The target is a fungal trafficking protein particle complex subunit.

Target sequence: MSSYYFAIVGATDNPIYETEIIPSSRSSALVDSNRQRDEHKHLNQFIIHAALDVVEEYQWNTTAMYLKSIDRFNEFYVSCFVTAGNVKFMLLHDQKSEDSIKQFFTEVYELYVKILMNPFYEKNSTITNPSFDNRIKLAARRFL

Starting minibinder: QRSRRIRRFERFLEYLFKLLISIAKRSKNSKDPSDKKERIKKLQRAIEKYIKKRFKDHPEITEELVKLLKEEVKAVLKQ

The two are predicted to dock like this:
């Protein structure tokens, strides 16, 4: 069983938020030991951050926020959504449905905008809000 | 852009180093030596392919990173 990996990367290439996601097609195969494996985390971080240069190249060629799949590692793909503030939503997945990924990113964007509306939130800083974390995971269960 | 690319390269190296350390730790804790060897070799091939793709215009970086990866995998498999 494999999980997806979702990250929000700030405009200065810093991690704002990271989580593993159990996709809906595998929701019945939840295994706690897989969520705690350090090797998967470090590999996911390696792939996501390696893909940032590719994201930058695609940004120059489009005005769309949703960039679709921009990189591949083995059987996994990296999909990206870039905000006007150059914050990147990055998903490492093997999902077949572009619509599902777009719907997920759109929901994340709405949640992220609400974070930005908080006058105490410093732009590009880490999001540690448990409500945000819960809502991201609920959105993932709904759309992925 | 130049400053951002330098920071990305440094983060890339940081995560590669953490991954190599994680591979070393996994081999020590493996329950099945033959399955462990196969998983590690499969992962090594995937990472090498990706490094070569990512740094195709920089063979000196590719050669150094692949060398480091091979050395760490060899050390991991020797235990």
């Amino acid at each position: 069983m494999s999980s997806y990996y979702f990250a929000i990367v700030g405009a200065t290439d810093n991690p704002i938020y990271e989580t593993e996601i159990i996709p809906s097609s595998r929701s019945s195969a939840l295994v706690d030991s897989n969520r705690q494996r350090d090797e998967h985390k470090h590999l996911n971080q390696f792939i996501i951050h390696a893909a940032l240069d590719v994201v930058e190249e695609y940004q120059w060629n489009t005005t769309a926020m949703y960039l679709k799949s921009i990189d591949r590692f083995n059987e996994f793909y990296v999909s990206c959504f870039v905000t006007a503030g150059n914050v990147k939503f990055m998903l490492l997945h093997d999902q077949k449905s572009e619509d599902s990924i777009k719907q997920f990113f759109t929901e994340v964007y709405e949640l992220y905008v609400k974070i930005l509306m908080n006058p105490f939130y410093e732009k590009n800083s880490t999001i540690t809000n448990p409500s945000f974390d819960n809502r991201i995971k609920l959105a993932a269960r709904r759309f992925l | 852009q130049r400053s951002r690319r330098i920071r990305r390269f440094e983060r890339f190296l940081e995560y590669l180093f953490k991954l190599l350390i994680s591979i070393a730790k996994r081999s020590k804790n493996s329950k099945d030596p033959s399955d462990k060897k196969e998983r590690i070799k499969k992962l090594q091939r995937a990472i090498e392919k990706y490094i070569k793709k990512r740094f195709k215009d920089h063979p000196e970086i590719t050669e150094e990173l692949v060398k480091l990866l091979k050395e760490e995998v060899k050390a991991v498999l020797k235990q």

All structures and binding effects described here are computed, and none has been measured.

## Variant 1: R11→Y and L19→H

In the binder's first helix, R11→Y replaces an arginine that hydrogen-bonds to the backbone of target D13 and touches H49, while L19→H replaces a leucine resting against target L43. The variant comes out behind the starting design in the prediction, and its placement is uncertain. A polar histidine may suit the leucine contact poorly, though either mutation could be responsible.

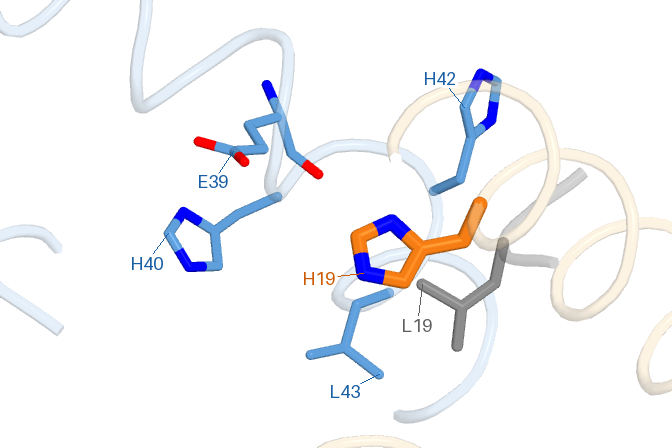
L19→H near target E39, H40, H42 and L43, with the old side chain in gray, the new one in orange and target residues in blue. Each close-up shows one of several predicted models, with close polar atoms joined by dashes; the text counts only contacts that most of the models share.

## Variant 2: R8→H and Y50→V

R8→H changes a first-helix residue that forms salt bridges with target D13, D53 and E56. Y50→V changes a second-helix tyrosine that lies against target F46, A50 and F73 and hydrogen-bonds to D71. The pair is computed to be unfavorable. Histidine hydrogen-bonds to target D13 and D53 without forming salt bridges, and valine reaches only F46 and F73. Both lost charge pairing and reduced coverage plausibly contribute.

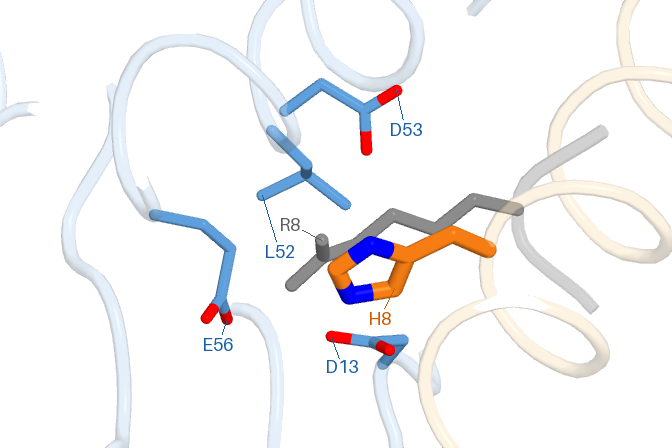
R8→H beside target D13, L52, D53 and E56.

## Variant 3: F12→Y and R54→Q

F12→Y adds a hydroxyl to a first-helix ring that contacts target F46 and A50. R54→Q neutralizes a second-helix arginine that pairs with target D53 and hydrogen-bonds to the A50 backbone. The predicted effect is negative, and no reliable arrangement emerges. Burying a hydroxyl may be costly, and glutamine cannot form a salt bridge.

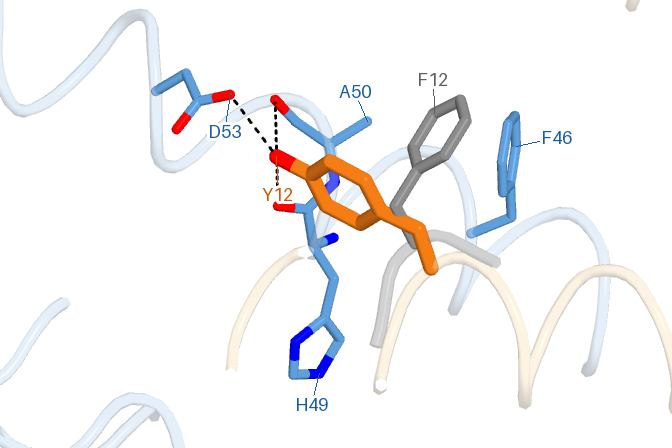
F12→Y among target F46, H49, A50 and D53.

## Variant 4: Q1→H and L43→R

Q1→H alters the binder's terminal residue, which has no lasting target contact. L43→R alters a second-helix leucine that meets the target's own L43. This variant falls far behind in the prediction, with an unresolved binding geometry. Introducing charge into a nonpolar contact is the likelier cause, although it is not tested alone.

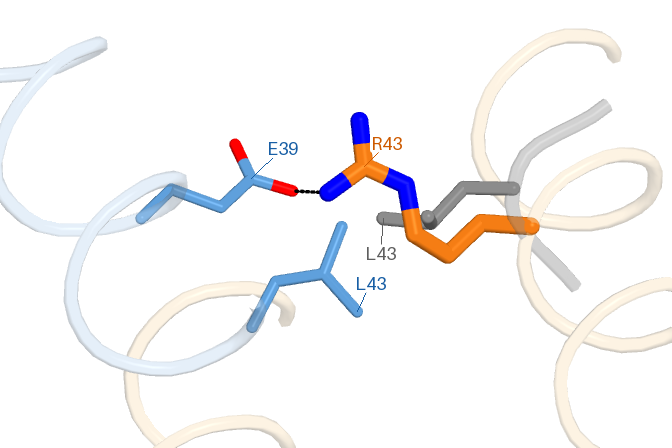
Binder L43→R opposite target E39 and L43.

## Variant 5: L16→W and Y50→R

L16→W enlarges a first-helix residue touching target F46, and Y50→R removes the ring spanning target F46, A50, D71 and F73. Together they are predicted to destabilize the complex strongly, and the binder cannot be placed with confidence. Tryptophan may crowd the interface, while arginine probably substitutes poorly for an aromatic ring between phenylalanines.

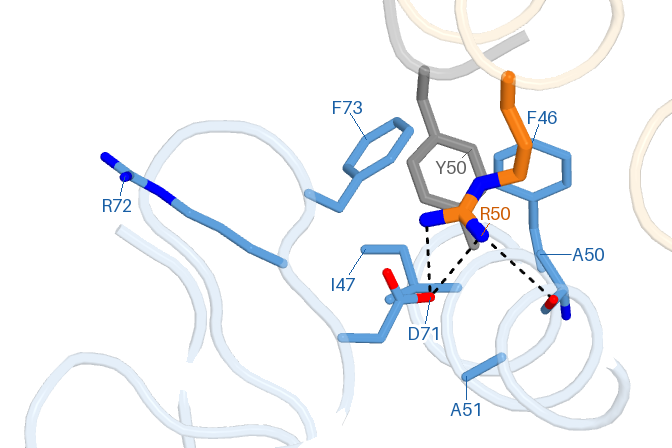
Y50→R near target F46, A50, D71 and F73.

## Variant 6: R11→S and L43→F

R11→S shortens the side chain that reaches target D13 and H49, and L43→F puts a ring in place of the leucine facing target L43. The combination is computed to be unfavorable. Without a dependable model of the complex, the contacts offer no explanation, though phenylalanine may be too bulky here.

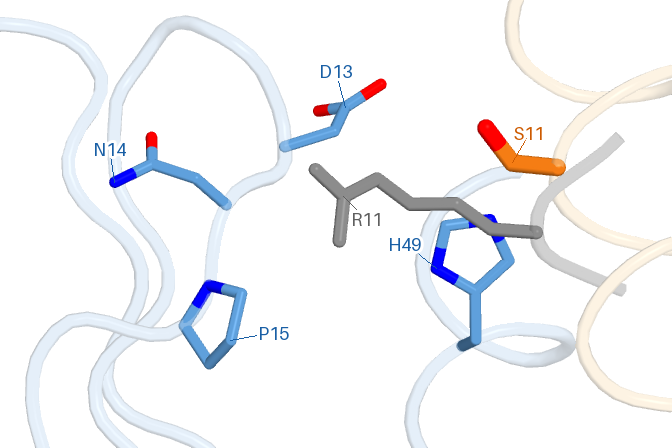
R11→S near target D13, N14, P15 and H49.

## Variant 7: F12→P and R54→E

F12→P removes the ring lying against target F46 and A50, and R54→E reverses the charge paired with target D53. The predicted effect is strongly negative, and the binder's position is doubtful. Proline lacks the amide hydrogen a helix needs and may distort this one, while glutamate would be expected to repel the target's aspartate.

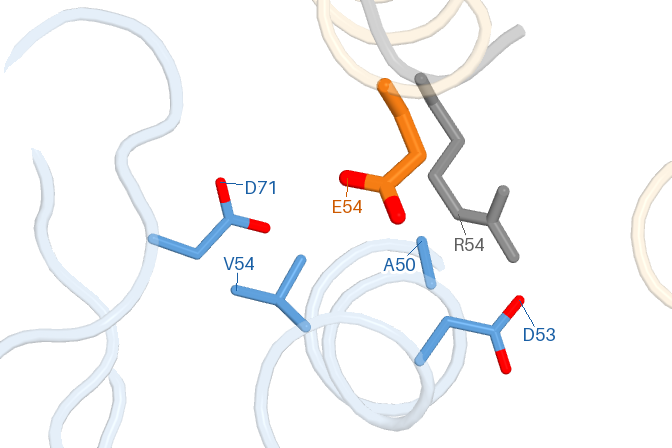
R54→E, laid onto the earlier design's pose, near target A50, D53, V54 and D71.

## Variant 8: R11→N and K49→E

R11→N again replaces the arginine contacting target D13 and H49. K49→E reverses a second-helix charge that has no persistent target partner. The variant comes out ahead in the prediction and becomes the working design, carrying both mutations forward.

Asparagine only grazes target D13, and the glutamate makes no stable contact. Elsewhere, binder R4 meets target E56, and binder R8 gains a hydrogen bond to the L52 backbone and closer contact with D53, while binder K18 leaves target H42. The benefit may therefore be indirect, and it cannot be assigned to either mutation.

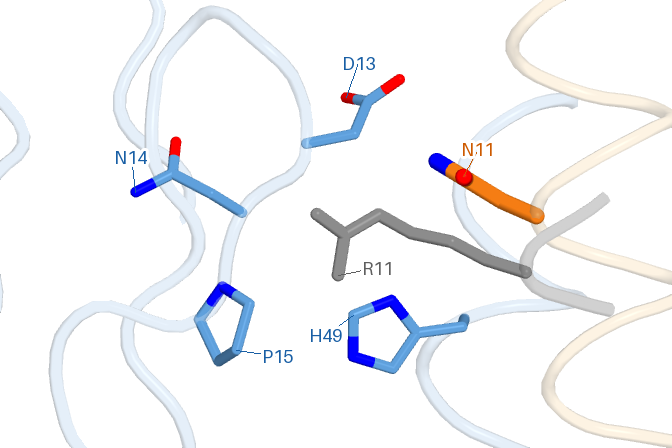
R11→N beside target D13, N14, P15 and H49.

## Variant 9: L19→V and R26→K

L19→V shortens a leucine that now touches target H42, L43 and F46. R26→K, further along the first helix, replaces an arginine salt-bridged to target E39. These mutations are predicted to destabilize the complex relative to the working design. Valine no longer reaches target L43, and lysine touches E39 without a salt bridge. The lost nonpolar contact is a plausible cause, but the effects are not separated.

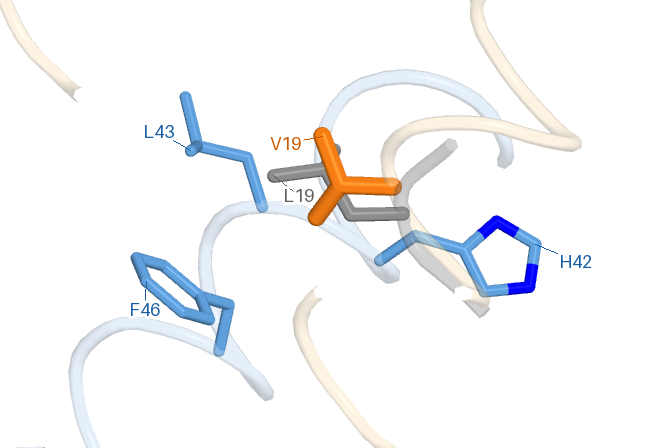
L19→V against target H42, L43 and F46.

## Variant 10: E10→R and R26→E

E10→R reverses a first-helix charge with no regular target contact, and R26→E reverses the charge paired with target E39. The pair is computed to be favorable, and both mutations join the working design.

Binder R10 still has no steady partner, and binder E26 touches target E39 without the salt bridge. Binder R7 gains contact with target T12, while binder R8 loses its salt bridge to D53. These contacts do not explain the gain, but they suggest that a positive charge at position 26 is dispensable.

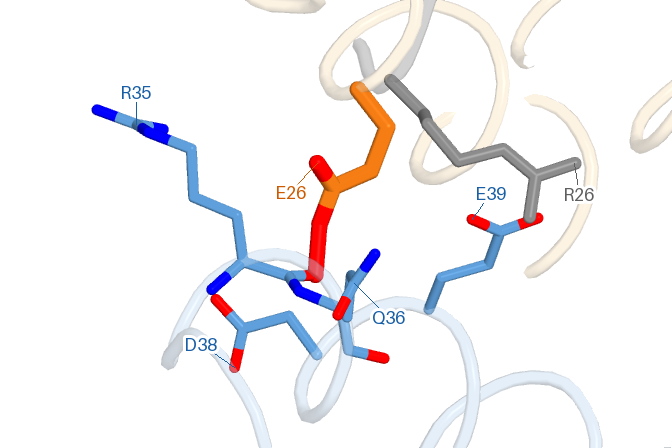
R26→E near target R35, Q36, D38 and E39.

## Variant 11: L43→F and Y50→V

L43→F enlarges the residue facing target L43, while Y50→V shrinks the one spanning target F46, A50, D71 and F73. The prediction puts this variant far behind the working design. Phenylalanine keeps the leucine contact and adds target E39, but valine loses A50 and the D71 hydrogen bond. Extra bulk at one site apparently cannot make up for its removal at the other.

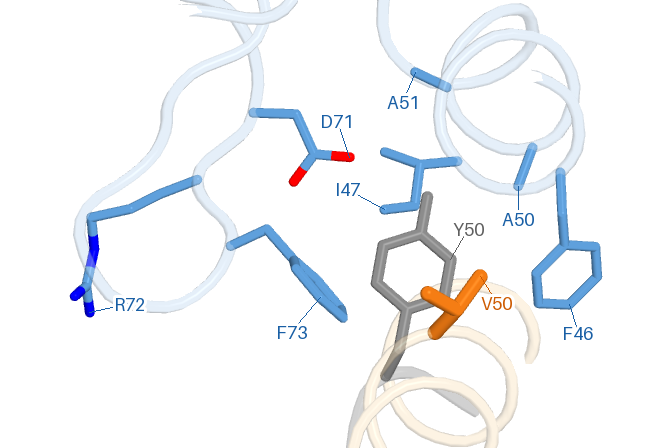
Y50→V near target F46, A50, D71 and F73.

## Variant 12: I47→A and Y50→V

I47→A and Y50→V trim neighbors on one face of the second helix. Both original residues touch target F73, and the tyrosine also reaches F46, A50 and D71. The result is computed to be highly unfavorable. Alanine loses target F73 and only brushes F46, while valine keeps just those phenylalanines. The smaller side chains probably leave this hydrophobic patch underfilled.

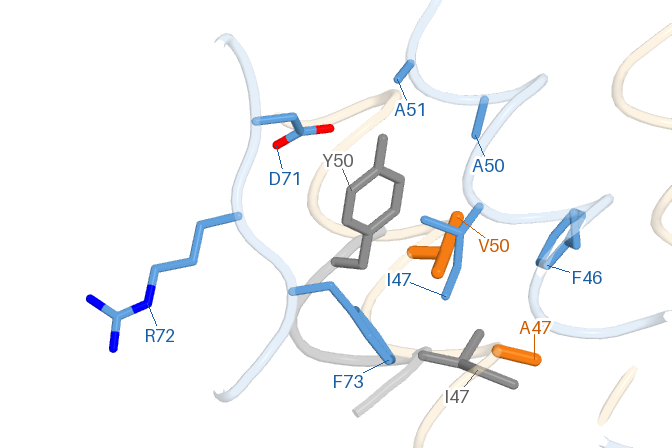
I47→A and Y50→V facing target F46, A50, D71 and F73.

## Variant 13: Y50→V and K53→Q

Y50→V removes the ring that lies against target F46, A50 and F73 and hydrogen-bonds to D71. K53→Q replaces a second-helix lysine that forms a salt bridge with target D71 and a hydrogen bond to the R72 backbone. The predicted effect is large and negative, with no trustworthy placement. Removing both partners of D71 may loosen the binder's hold on this target strand.

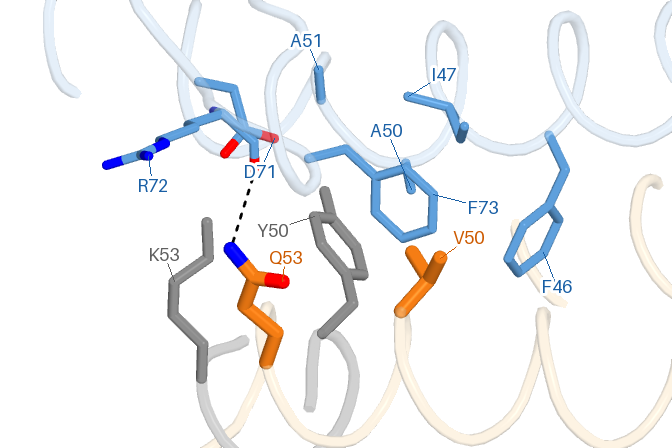
Y50→V and K53→Q near target F46, D71, R72 and F73.

## Variant 14: F12→H and Y15→F

F12→H makes the ring against target F46 and A50 more polar. Y15→F removes the hydroxyl from a first-helix tyrosine that contacts target Q45 and F46 and hydrogen-bonds to H49. The pair is predicted to destabilize the complex substantially.

Histidine keeps the old contacts and adds hydrogen bonds to target D53 and the H49 backbone. Phenylalanine, however, only skims target H42 and Q45, and binder L19 loses target F46. The new hydrogen bonds seem insufficient to offset poorer packing around F46.

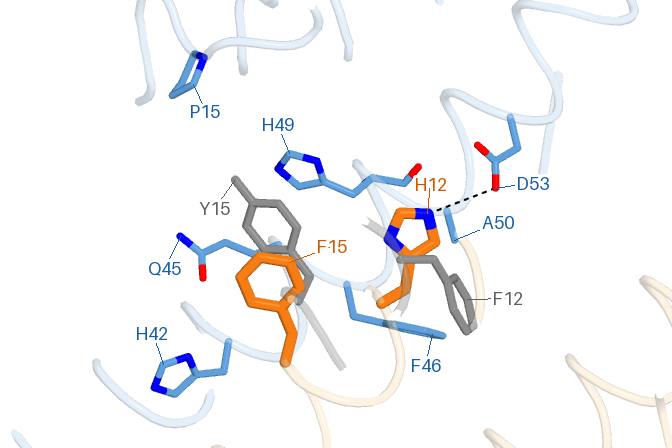
F12→H and Y15→F near target H42, Q45, F46, H49, A50 and D53.

## Variant 15: Y15→F and Y50→V

Y15→F and Y50→V replace the tyrosines that flank target F46 and hydrogen-bond to target H49 and D71, respectively. The variant comes out far behind in the prediction, and its geometry is unreliable. Neither replacement can make those hydrogen bonds, so both helices may lose an anchor.

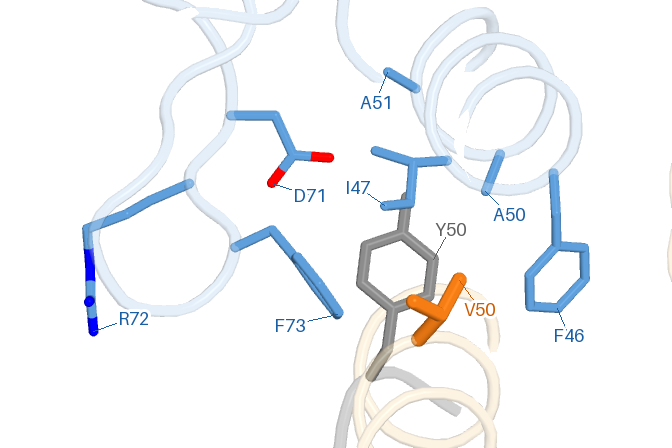
Y50→V among target F46, A50, D71 and F73.

## Variant 16: R8→E and Y50→H

R8→E reverses the charge paired with target D13 and E56. Y50→H puts a smaller, more polar ring where tyrosine meets target F46, A50, D71 and F73. The computed effect is strongly unfavorable, and the binder has no well-defined position. Glutamate probably repels the acidic cluster, and histidine may be too short to bridge the tyrosine's partners.

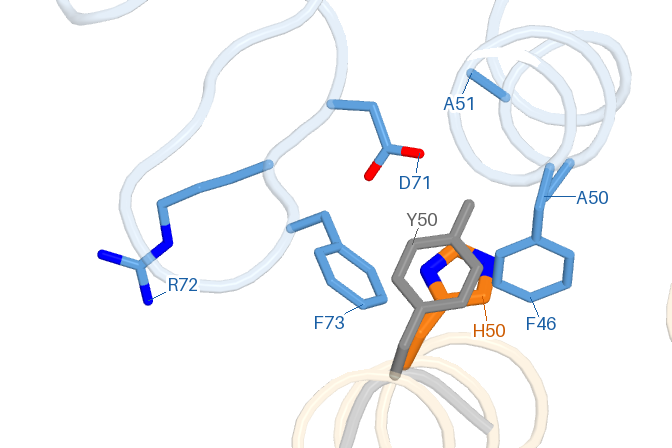
Y50→H, laid onto the earlier design's pose, near target F46, A50, D71 and F73.

## Variant 17: L43→F and K53→Q

L43→F replaces the leucine touching target L43, and K53→Q replaces the lysine linked to target D71 and the R72 backbone. The predicted effect is strongly negative. The binder shifts, with phenylalanine now against target H42 and glutamine against F73, while binder R7 loses target T12 and D13. Added bulk and the missing salt bridge may together displace the helices.

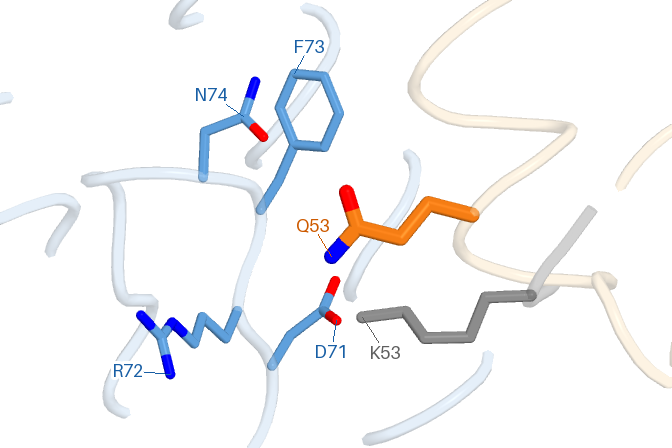
K53→Q beside target D71, R72, F73 and N74.

## What the predictions favor

The best design overall is variant 10, which carries E10→R, R11→N, R26→E and K49→E. It comes out far ahead of the starting design in the prediction, with a confidently modelled interface.

Final sequence: QRSRRIRRFRNFLEYLFKLLISIAKESKNSKDPSDKKERIKKLQRAIEEYIKKRFKDHPEITEELVKLLKEEVKAVLKQ

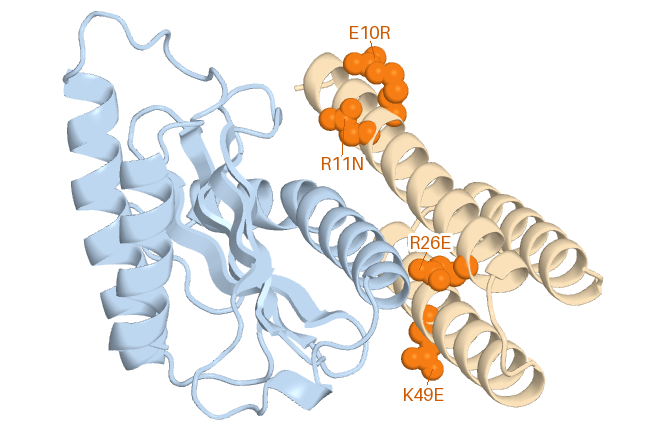
The whole final complex, with the target in pale blue, the binder in pale orange and side chains that differ from the start as orange spheres.

Because mutations come in pairs, preferences at individual positions remain inferences. The predictions favor a hydrophobic center in which binder F12, Y15, L16, L19 and Y50 surround target F46, binder I47 meets target F73, and leucines at 19 and 43 cover target L43. Tyrosine appears to suit positions 15 and 50 because it combines a broad ring with a hydrogen bond, to target H49 and D71 respectively.

Around this center, the predictions favor positive side chains facing the target's acids: binder R4, R7 and R8 toward D13 and E56, binder R39 toward E39, and binder K53 and R54 toward D71. Binder positions 10, 11, 26 and 49 accept change in the combinations retained.

The changes to avoid, according to the predictions, are shrinking binder residues 19, 47 or 50, replacing either interface tyrosine, putting polar residues or proline at 12, adding bulk at 16, adding bulk or charge at 43, and removing the positive charge at 8, 53 or 54.